# Side-chain replacements in a minibinder for a cyanobacterial acyltransferase

The target is an acyltransferase from Cyanobacteriota, possibly a single domain of it.

Target sequence: MQTAQDKKLRYQICCEKLPLAVYREVAAHLRQVEGVETGLIPQQSQHFDYTQSQVGGLWVEYSEQVNPGARQQVDRILAYYSDRFGPWEPS

Starting binder: SEEEVERIKRAGRIALLEAKEDLREALEKAGPDEREEIIEQFLSEYSKMAFGSKDRSRDFFLEELNQ

Predicted structure:
Amino acid sequence: MQTAQDKKLRYQICCEKLPLAVYREVAAHLRQVEGVETGLIPQQSQHFDYTQSQVGGLWVEYSEQVNPGARQQVDRILAYYSDRFGPWEPS
Amino acid sequence: SEEEVERIKRAGRIALLEAKEDLREALEKAGPDEREEIIEQFLSEYSKMAFGSKDRSRDFFLEELNQ
């Protein structure tokens, strides 16, 4: 039985037109899963630094010792938001 | 279920606190002509969160901005 102890899983996803506030909510929700880290990926606009950052997506990373249930829980969380806001796409 | 609701509420509270810090920082960097747009954008996006009712969330958000 293989665990993810020696391998990281890290990926980046986005949801078209998802508001920044919802991205923050998703990230905070995902961080409740033990062994999971995540953060927002800023957009490349630099004329105004204040926030106009339209978020380009979020990244998800599992610790090297995360259990298999964490991946399933993350998938359930992501499905909750995609059901409401549209599909997640690789970015 | 009750656990799912509580997890969503917790995520919403955390996201609101992070958004407030970003708003504060954005207002510190903004010129005078940008402030109203920044505030309205934050309020609009806040209303789209899964957390809380729309009316209560707006009052809560505005009060927290004025601390």
């Amino acid at each position: 039985m293989q665990t993810a102890q020696d391998k990281k899983l890290r990926y980046q996803i986005c949801c078209e037109k998802l508001p920044l506030a919802v991205y923050r909510e998703v990230a905070a929700h995902l961080r409740q899963v033990e062994g999971v880290e995540t953060g927002l990926i800023p957009q490349q606009s630099q004329h105004f630094d204040y926030t106009q950052s339209q978020v380009g997506g979020l990244w998800v990373e599992y610790s090297e010792q995360v259990n298999p249930g964490a991946r399933q829980q993350v998938d359930r969380i992501l499905a909750y938001y995609s059901d409401r806001f549209g599909p997640w796409e690789p970015s | 279920s009750e656990e799912e609701v509580e997890r969503i509420k917790r995520a919403g509270r955390i996201a609101l606190l992070e958004a407030k810090e970003d708003l504060r920082e954005a207002l510190e960097k903004a010129g005078p002509d940008e402030r109203e747009e920044i505030i309205e954008q934050f309020l609009s996006e806040y209303s789209k969160m899964a957390f809380g009712s729309k009316d209560r969330s707006r009052d809560f958000f505005l009060e927290e901005l004025n601390q």

All structures and effects on binding are computed, not measured, and reflect how a model judges the interface.

## 1. R10L and A11N

Problem: Is the R10L/A11N variant predicted to bind more tightly than the running best, initially the starting design?

Solution: No, predicted binding is far weaker, and both replacements are dropped. In binder helix 1, R10 grazes target Q32, while A11 nestles against target A28 and H29. The variant cannot be placed reliably. Asparagine may crowd alanine's niche, though neither replacement is tested alone.

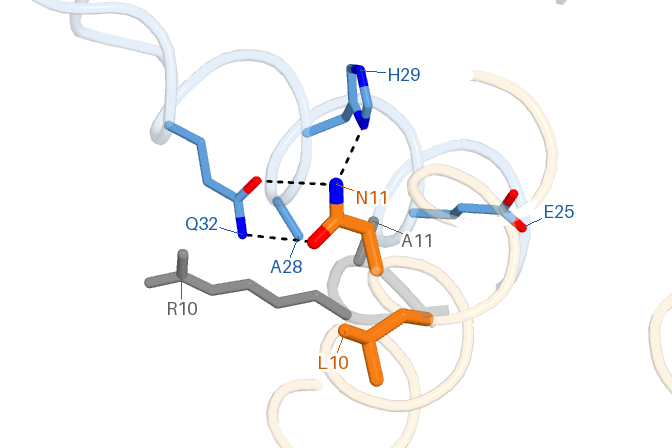
R10L and A11N near target E25, A28, H29 and Q32, with old side chains gray, new ones orange and target residues blue. Dashes in these pictures mark polar contacts in a single prediction; the text goes by what most predictions agree on, which may be fewer bonds.

## 2. I14L and A15R

Problem: Is I14L with A15R predicted to weaken binding?

Solution: Yes, severely, and the pair is discarded. In binder helix 1, I14 rests on target A28, and A15 on target R24 and E25. No dependable complex emerges. A long, positive arginine plausibly fits poorly where a methyl group sat beside target R24.

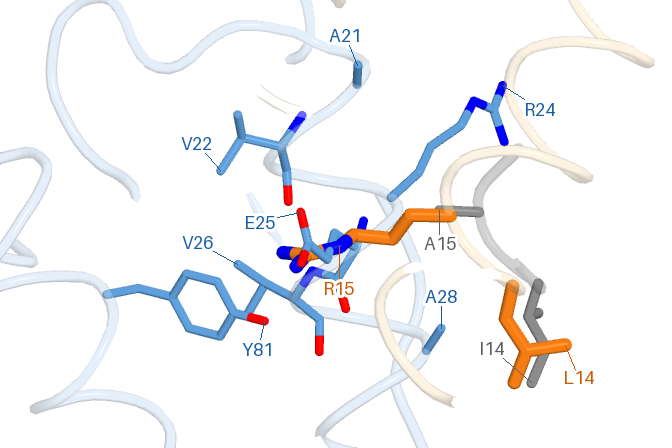
I14L and A15R, overlaid on the earlier pose, near target A21, R24, E25 and A28.

## 3. Q41N

Problem: Is Q41N expected to make the binder stickier?

Solution: No, it is likely unchanged, so Q41 stays. From binder helix 2, glutamine brushes target loop residues Y50 and T51, while the shorter asparagine brushes only Y50. Such faint contact probably leaves little to lose.

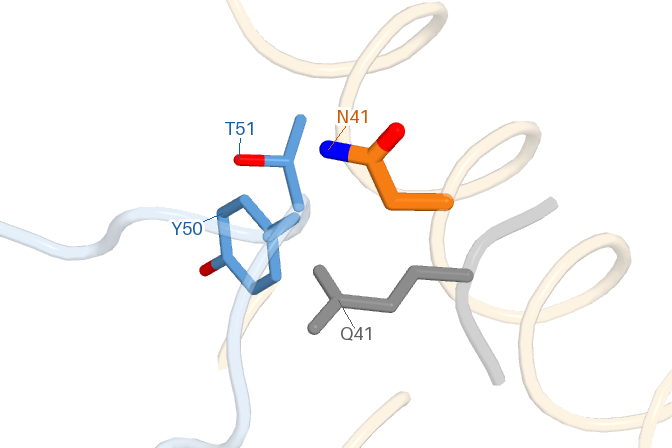
Q41N beside target Y50 and T51.

## 4. I38L

Problem: In the model, does I38L tighten or loosen the complex?

Solution: Neither, and I38 is retained. Both isomers lean from binder helix 2 onto target Y50, whose ring apparently accepts either hydrophobic shape. Binder A19 also settles against target R24, without evident benefit.

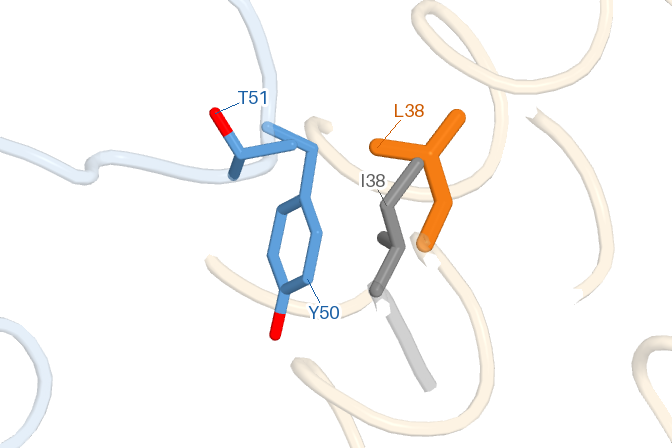
I38L beside target Y50 and T51.

## 5. R7F and Y46F

Problem: Which is predicted to bind more tightly, the R7F/Y46F variant or the running best?

Solution: The running best, by far, so it stands. Binder R7, in helix 1, lies against target Q32 and shares a backbone hydrogen bond with it. Binder Y46, in helix 2, skims target A21. The variant has no trustworthy placement. Both replacements remove polar groups, and either could be responsible.

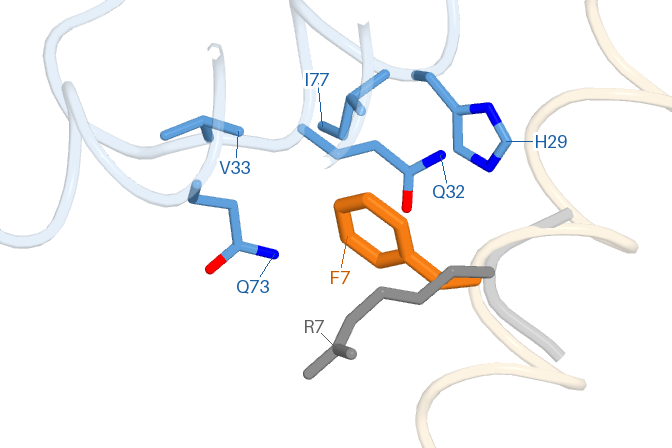
R7F near target H29, Q32, V33 and I77.

## 6. E34F and A50K

Problem: Does the E34F/A50K variant bind more tightly in the model?

Solution: No, predicted binding is essentially unchanged, and neither replacement is kept. Binder position 34, in helix 2, makes no lasting contact either way. The loop replacement A50K loses a backbone hydrogen bond to target E25. Binder F42 and E45 now meet target Y50, perhaps compensating.

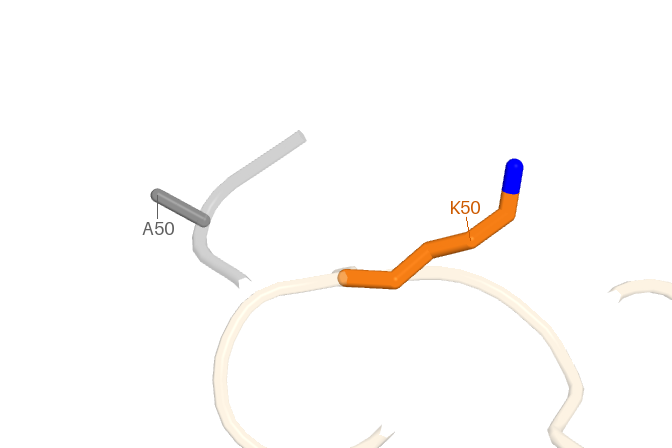
A50K, with the old binder overlaid on the new pose and no target residue close enough to draw.

## 7. A15L and A19E

Problem: Is A15L with A19E expected to weaken binding?

Solution: Yes, greatly, so both helix 1 alanines stay. Binder A15 sits against target R24 and E25, and binder A19 just reaches R24. The model finds no convincing complex. Two different enlargements of A15 now accompany large losses, suggesting limited room, although each comes with another replacement.

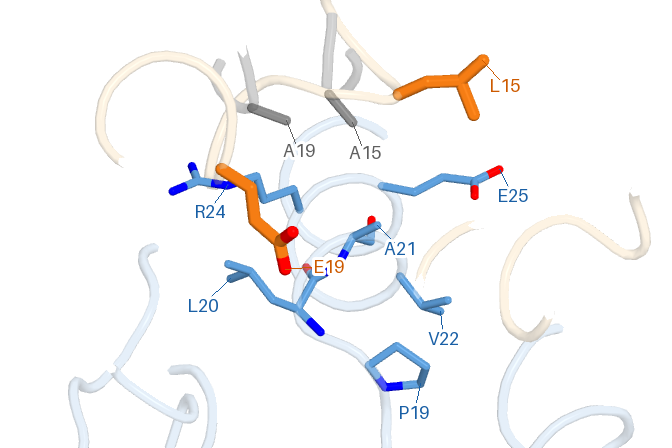
A15L and A19E, overlaid on the earlier pose, near target L20, A21, R24 and E25.

## 8. K48R and F51V

Problem: Are K48R and F51V predicted to make the binder stickier?

Solution: No, it looks about the same, and the running best stands. In binder helix 2, K48 rests on target P19, whereas arginine only grazes target T51. The loop replacement F51V loses a faint touch on target E25. The binder repositions, perhaps offsetting these losses: its A19 meets target R24, its F42 meets target Y50, and its Q41 hydrogen-bonds to that tyrosine's backbone.

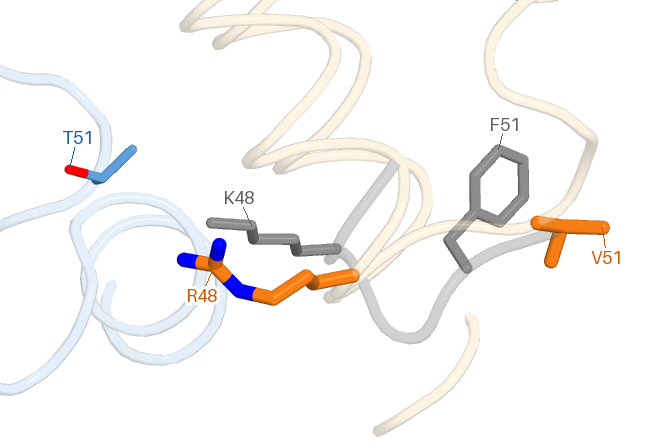
K48R and F51V near target T51, with the old binder overlaid on the new pose.

## 9. K29R and Q41Y

Problem: Do K29R and Q41Y tighten or loosen the modelled complex?

Solution: They tighten it, and this variant becomes the running best. In binder helix 2, Y41 turns glutamine's glancing contact into packing against target Y50 and T51, with a hydrogen bond to the T51 backbone. In helix 1, binder R29 brushes target F48, where lysine had no regular partner.

Binder E37 also gains packing and a hydrogen bond with target Y50, and binder Y46 settles on target A21, while binder E45 loses its bond to the target L20 backbone. The broad, hydrogen-bonding tyrosine seems the likelier contributor, but it is not isolated.

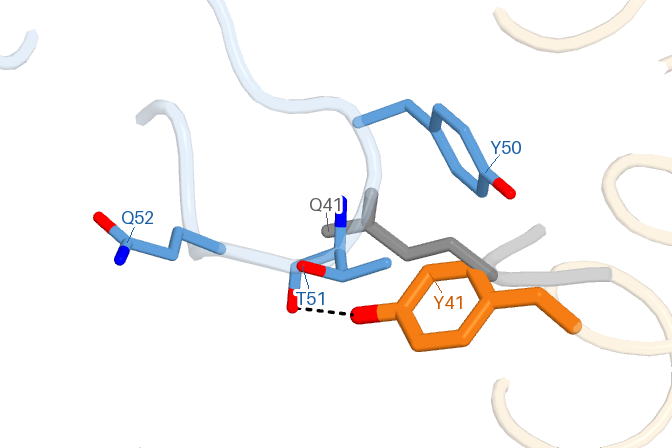
Q41Y beside target Y50, T51 and Q52.

## 10. I8L and I14T

Problem: Which binds more tightly in the model, the I8L/I14T variant or the running best?

Solution: The running best, which is retained. In binder helix 1, I8 spans target H29 and Y80, while leucine holds only Y80. Binder T14 still meets target A28 but offers less hydrophobic surface than isoleucine. Either change could matter.

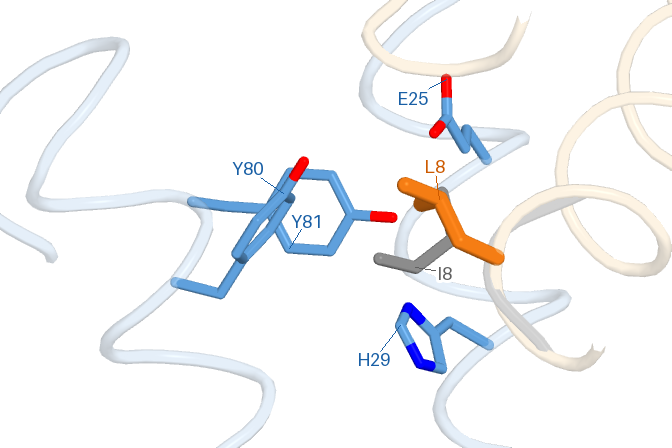
I8L near target E25, H29, Y80 and Y81.

## 11. I8L and Y46D

Problem: Is the I8L/Y46D variant predicted to bind more tightly than the running best?

Solution: No, predicted binding is much weaker, and it is set aside. Binder L8 keeps both target H29 and Y80 this time, but D46 in helix 2 abandons target A21. The binder moves, bringing its I38 against target F48 while separating its E37 from target Y50 and its A50 from target E25. Exchanging a ring for a short, charged group beside a nonpolar alanine is the likelier culprit.

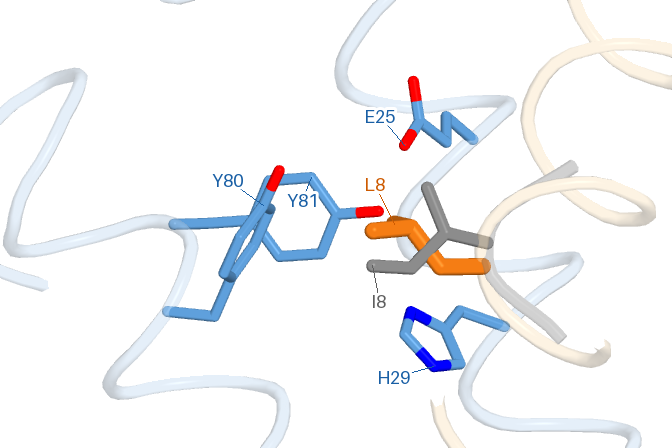
I8L near target E25, H29, Y80 and Y81.

## 12. A11G and A50Y

Problem: Does A11G with A50Y weaken modelled binding?

Solution: Yes, sharply, and both are rejected. Binder A11 fits against target A28 and H29, and binder loop residue A50 hydrogen-bonds through its backbone to target E25. The variant's position is unresolved. Glycine removes a packing methyl and tends to destabilize helices, though the bulky tyrosine may also interfere.

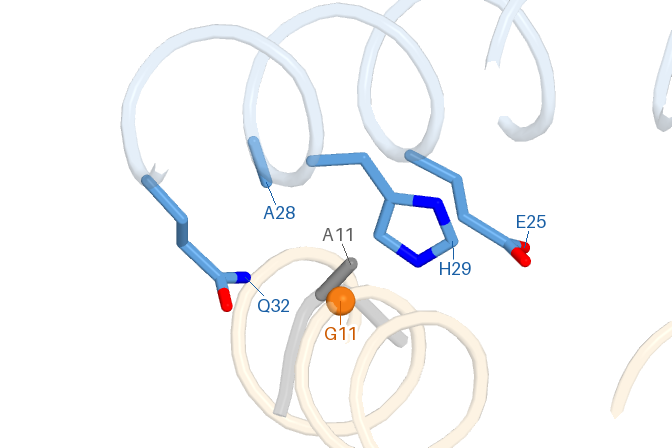
A11G near target E25, A28, H29 and Q32.

## 13. R10W and F42L

Problem: Are R10W and F42L expected to make the binder stickier?

Solution: No, it is likely far less sticky, so neither is adopted. In binder helix 1, W10 presses against target Q32, which arginine only skimmed. In helix 2, F42L loses a light touch on target Y50, while binder E45 regains its bond to the target L20 backbone. These contacts do not explain so large a loss.

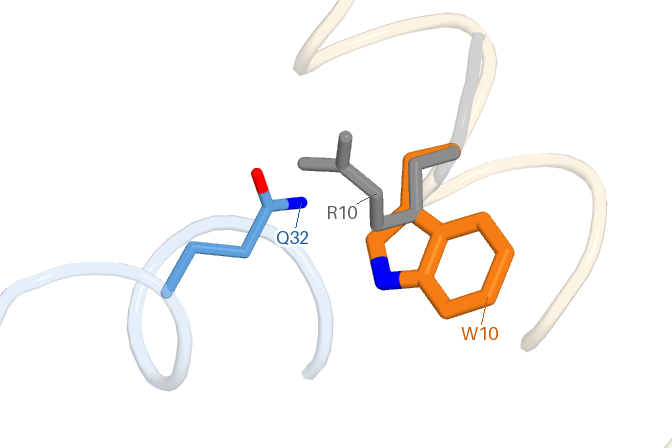
R10W beside target Q32.

## 14. I38V and M49V

Problem: In the model, do I38V and M49V tighten or loosen the complex?

Solution: They tighten it, and both enter the running best. Binder V38 in helix 2 keeps target Y50, and binder V49 in the following loop keeps target A21. Binder R10 gains contact with target Q32, while binder A50 loses its bond to target E25. Compact valines may seat more easily, but the contacts do not show which one helps.

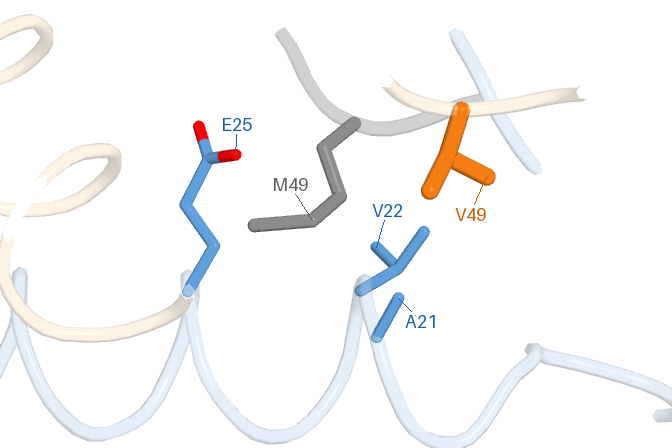
M49V near target A21, V22 and E25.

## 15. I14T

Problem: Which is predicted to bind more tightly, the I14T variant or the running best?

Solution: The running best, so I14 stays. Threonine still reaches target A28 from binder helix 1, and binder A50 recovers its bond to target E25. Tested alone, the smaller, more polar side chain is unfavorable, suggesting that A28 prefers hydrophobic cover. It may also account for some of variant 10's loss.

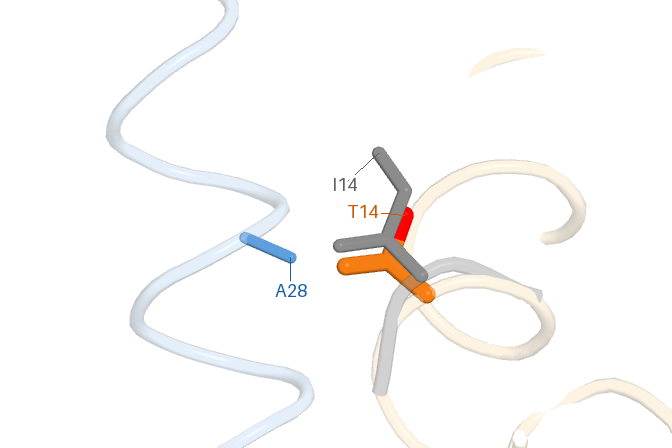
I14T beside target A28.

## 16. S57V and E63K

Problem: Does the S57V/E63K variant bind more tightly in the model?

Solution: No, predicted binding is weaker, and the pair is not kept. Both positions lie in binder helix 3 and have no consistent target contact before or after. Binder R10 loses its packing against target Q32, but any cause is probably indirect.

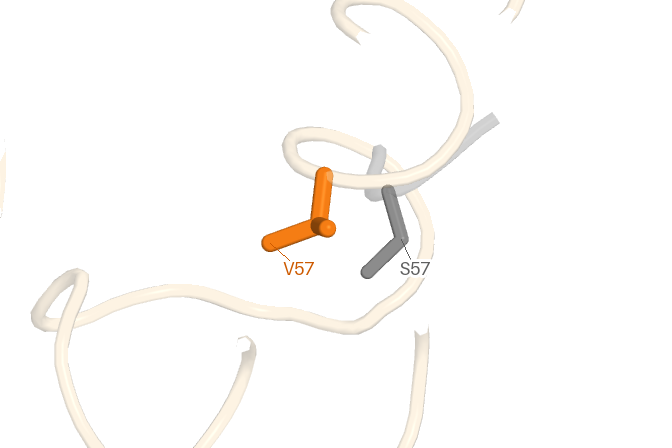
S57V, with the old binder overlaid on the new pose and no target residue close enough to draw.

## 17. S57V

Problem: Is S57V alone predicted to weaken binding?

Solution: No, it strengthens predicted binding and joins the running best. Binder position 57 remains off the interface, yet contacts change elsewhere. Binder E18 trades its salt bridge with target R24 for a backbone hydrogen bond, binder Y46 hydrogen-bonds to R24, and binder A50 again bonds to target E25. Binder R10 leaves target Q32.

Valine may subtly reshape the binder's own packing. The comparison also implicates the charge reversal E63K in variant 16's loss.

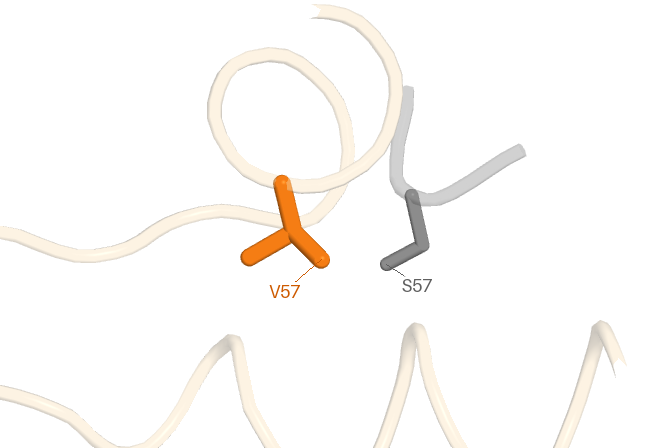
S57V, with no target residue close enough to draw.

## 18. D22E and E37D

Problem: Are D22E and E37D expected to make the binder stickier?

Solution: No, it is likely unchanged, and neither is carried forward. Either acid at binder position 22, in helix 1, forms a salt bridge with target R24. In helix 2, the shorter D37 loses the hydrogen bond to target Y50. Binder E18 swaps its backbone bond with R24 back for a salt bridge, and the changes may balance.

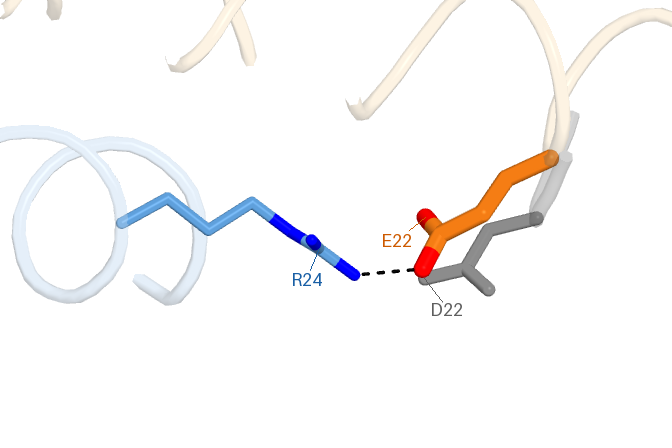
D22E beside target R24.

## What the predictions favor

The best design is variant 17, carrying K29R, I38V, Q41Y, M49V and S57V. It is predicted to bind far better than the starting design, with a confidently modelled interface.

Final binder: SEEEVERIKRAGRIALLEAKEDLREALERAGPDEREEVIEYFLSEYSKVAFGSKDRVRDFFLEELNQ

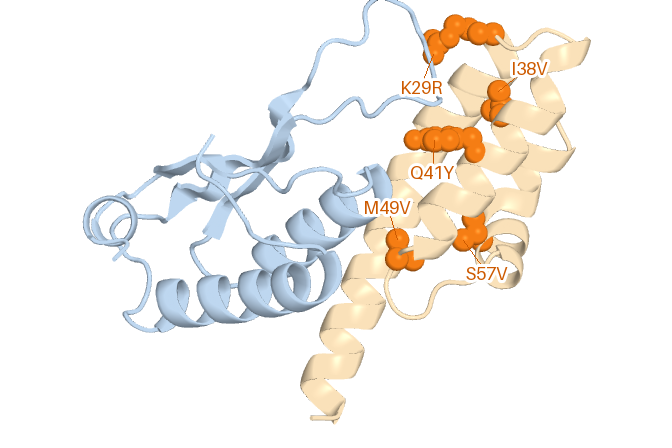
The whole final complex, with the target pale blue, the binder pale orange and side chains that differ from the start as orange spheres.

Along the target helix running from R24 to Q32, the predictions favor alanines at binder positions 11 and 15 and a hydrophobic I14 over target A28. Binder I8 spans target H29 and Y80, and binder R7 holds target Q32. Acidic side chains answer the target's arginines: binder E4 pairs with R76, E18 with R31, and D22 with R24.

At the target's Y50 and T51 loop, the favored combination is a tyrosine at binder position 41, a compact hydrophobic residue at 38 and a hydrogen-bonding glutamate at 37. Around target P19 to A21, binder E45 bonds to the backbone, while binder Y46, K48 and V49 supply packing. Away from the interface, the binder benefits from valine at 57.

The predictions argue against I14T and, by comparison, E63K. Evidence from paired replacements also cautions against resizing binder A11 or A15, replacing binder R7 or Y46, and combining R10W with F42L.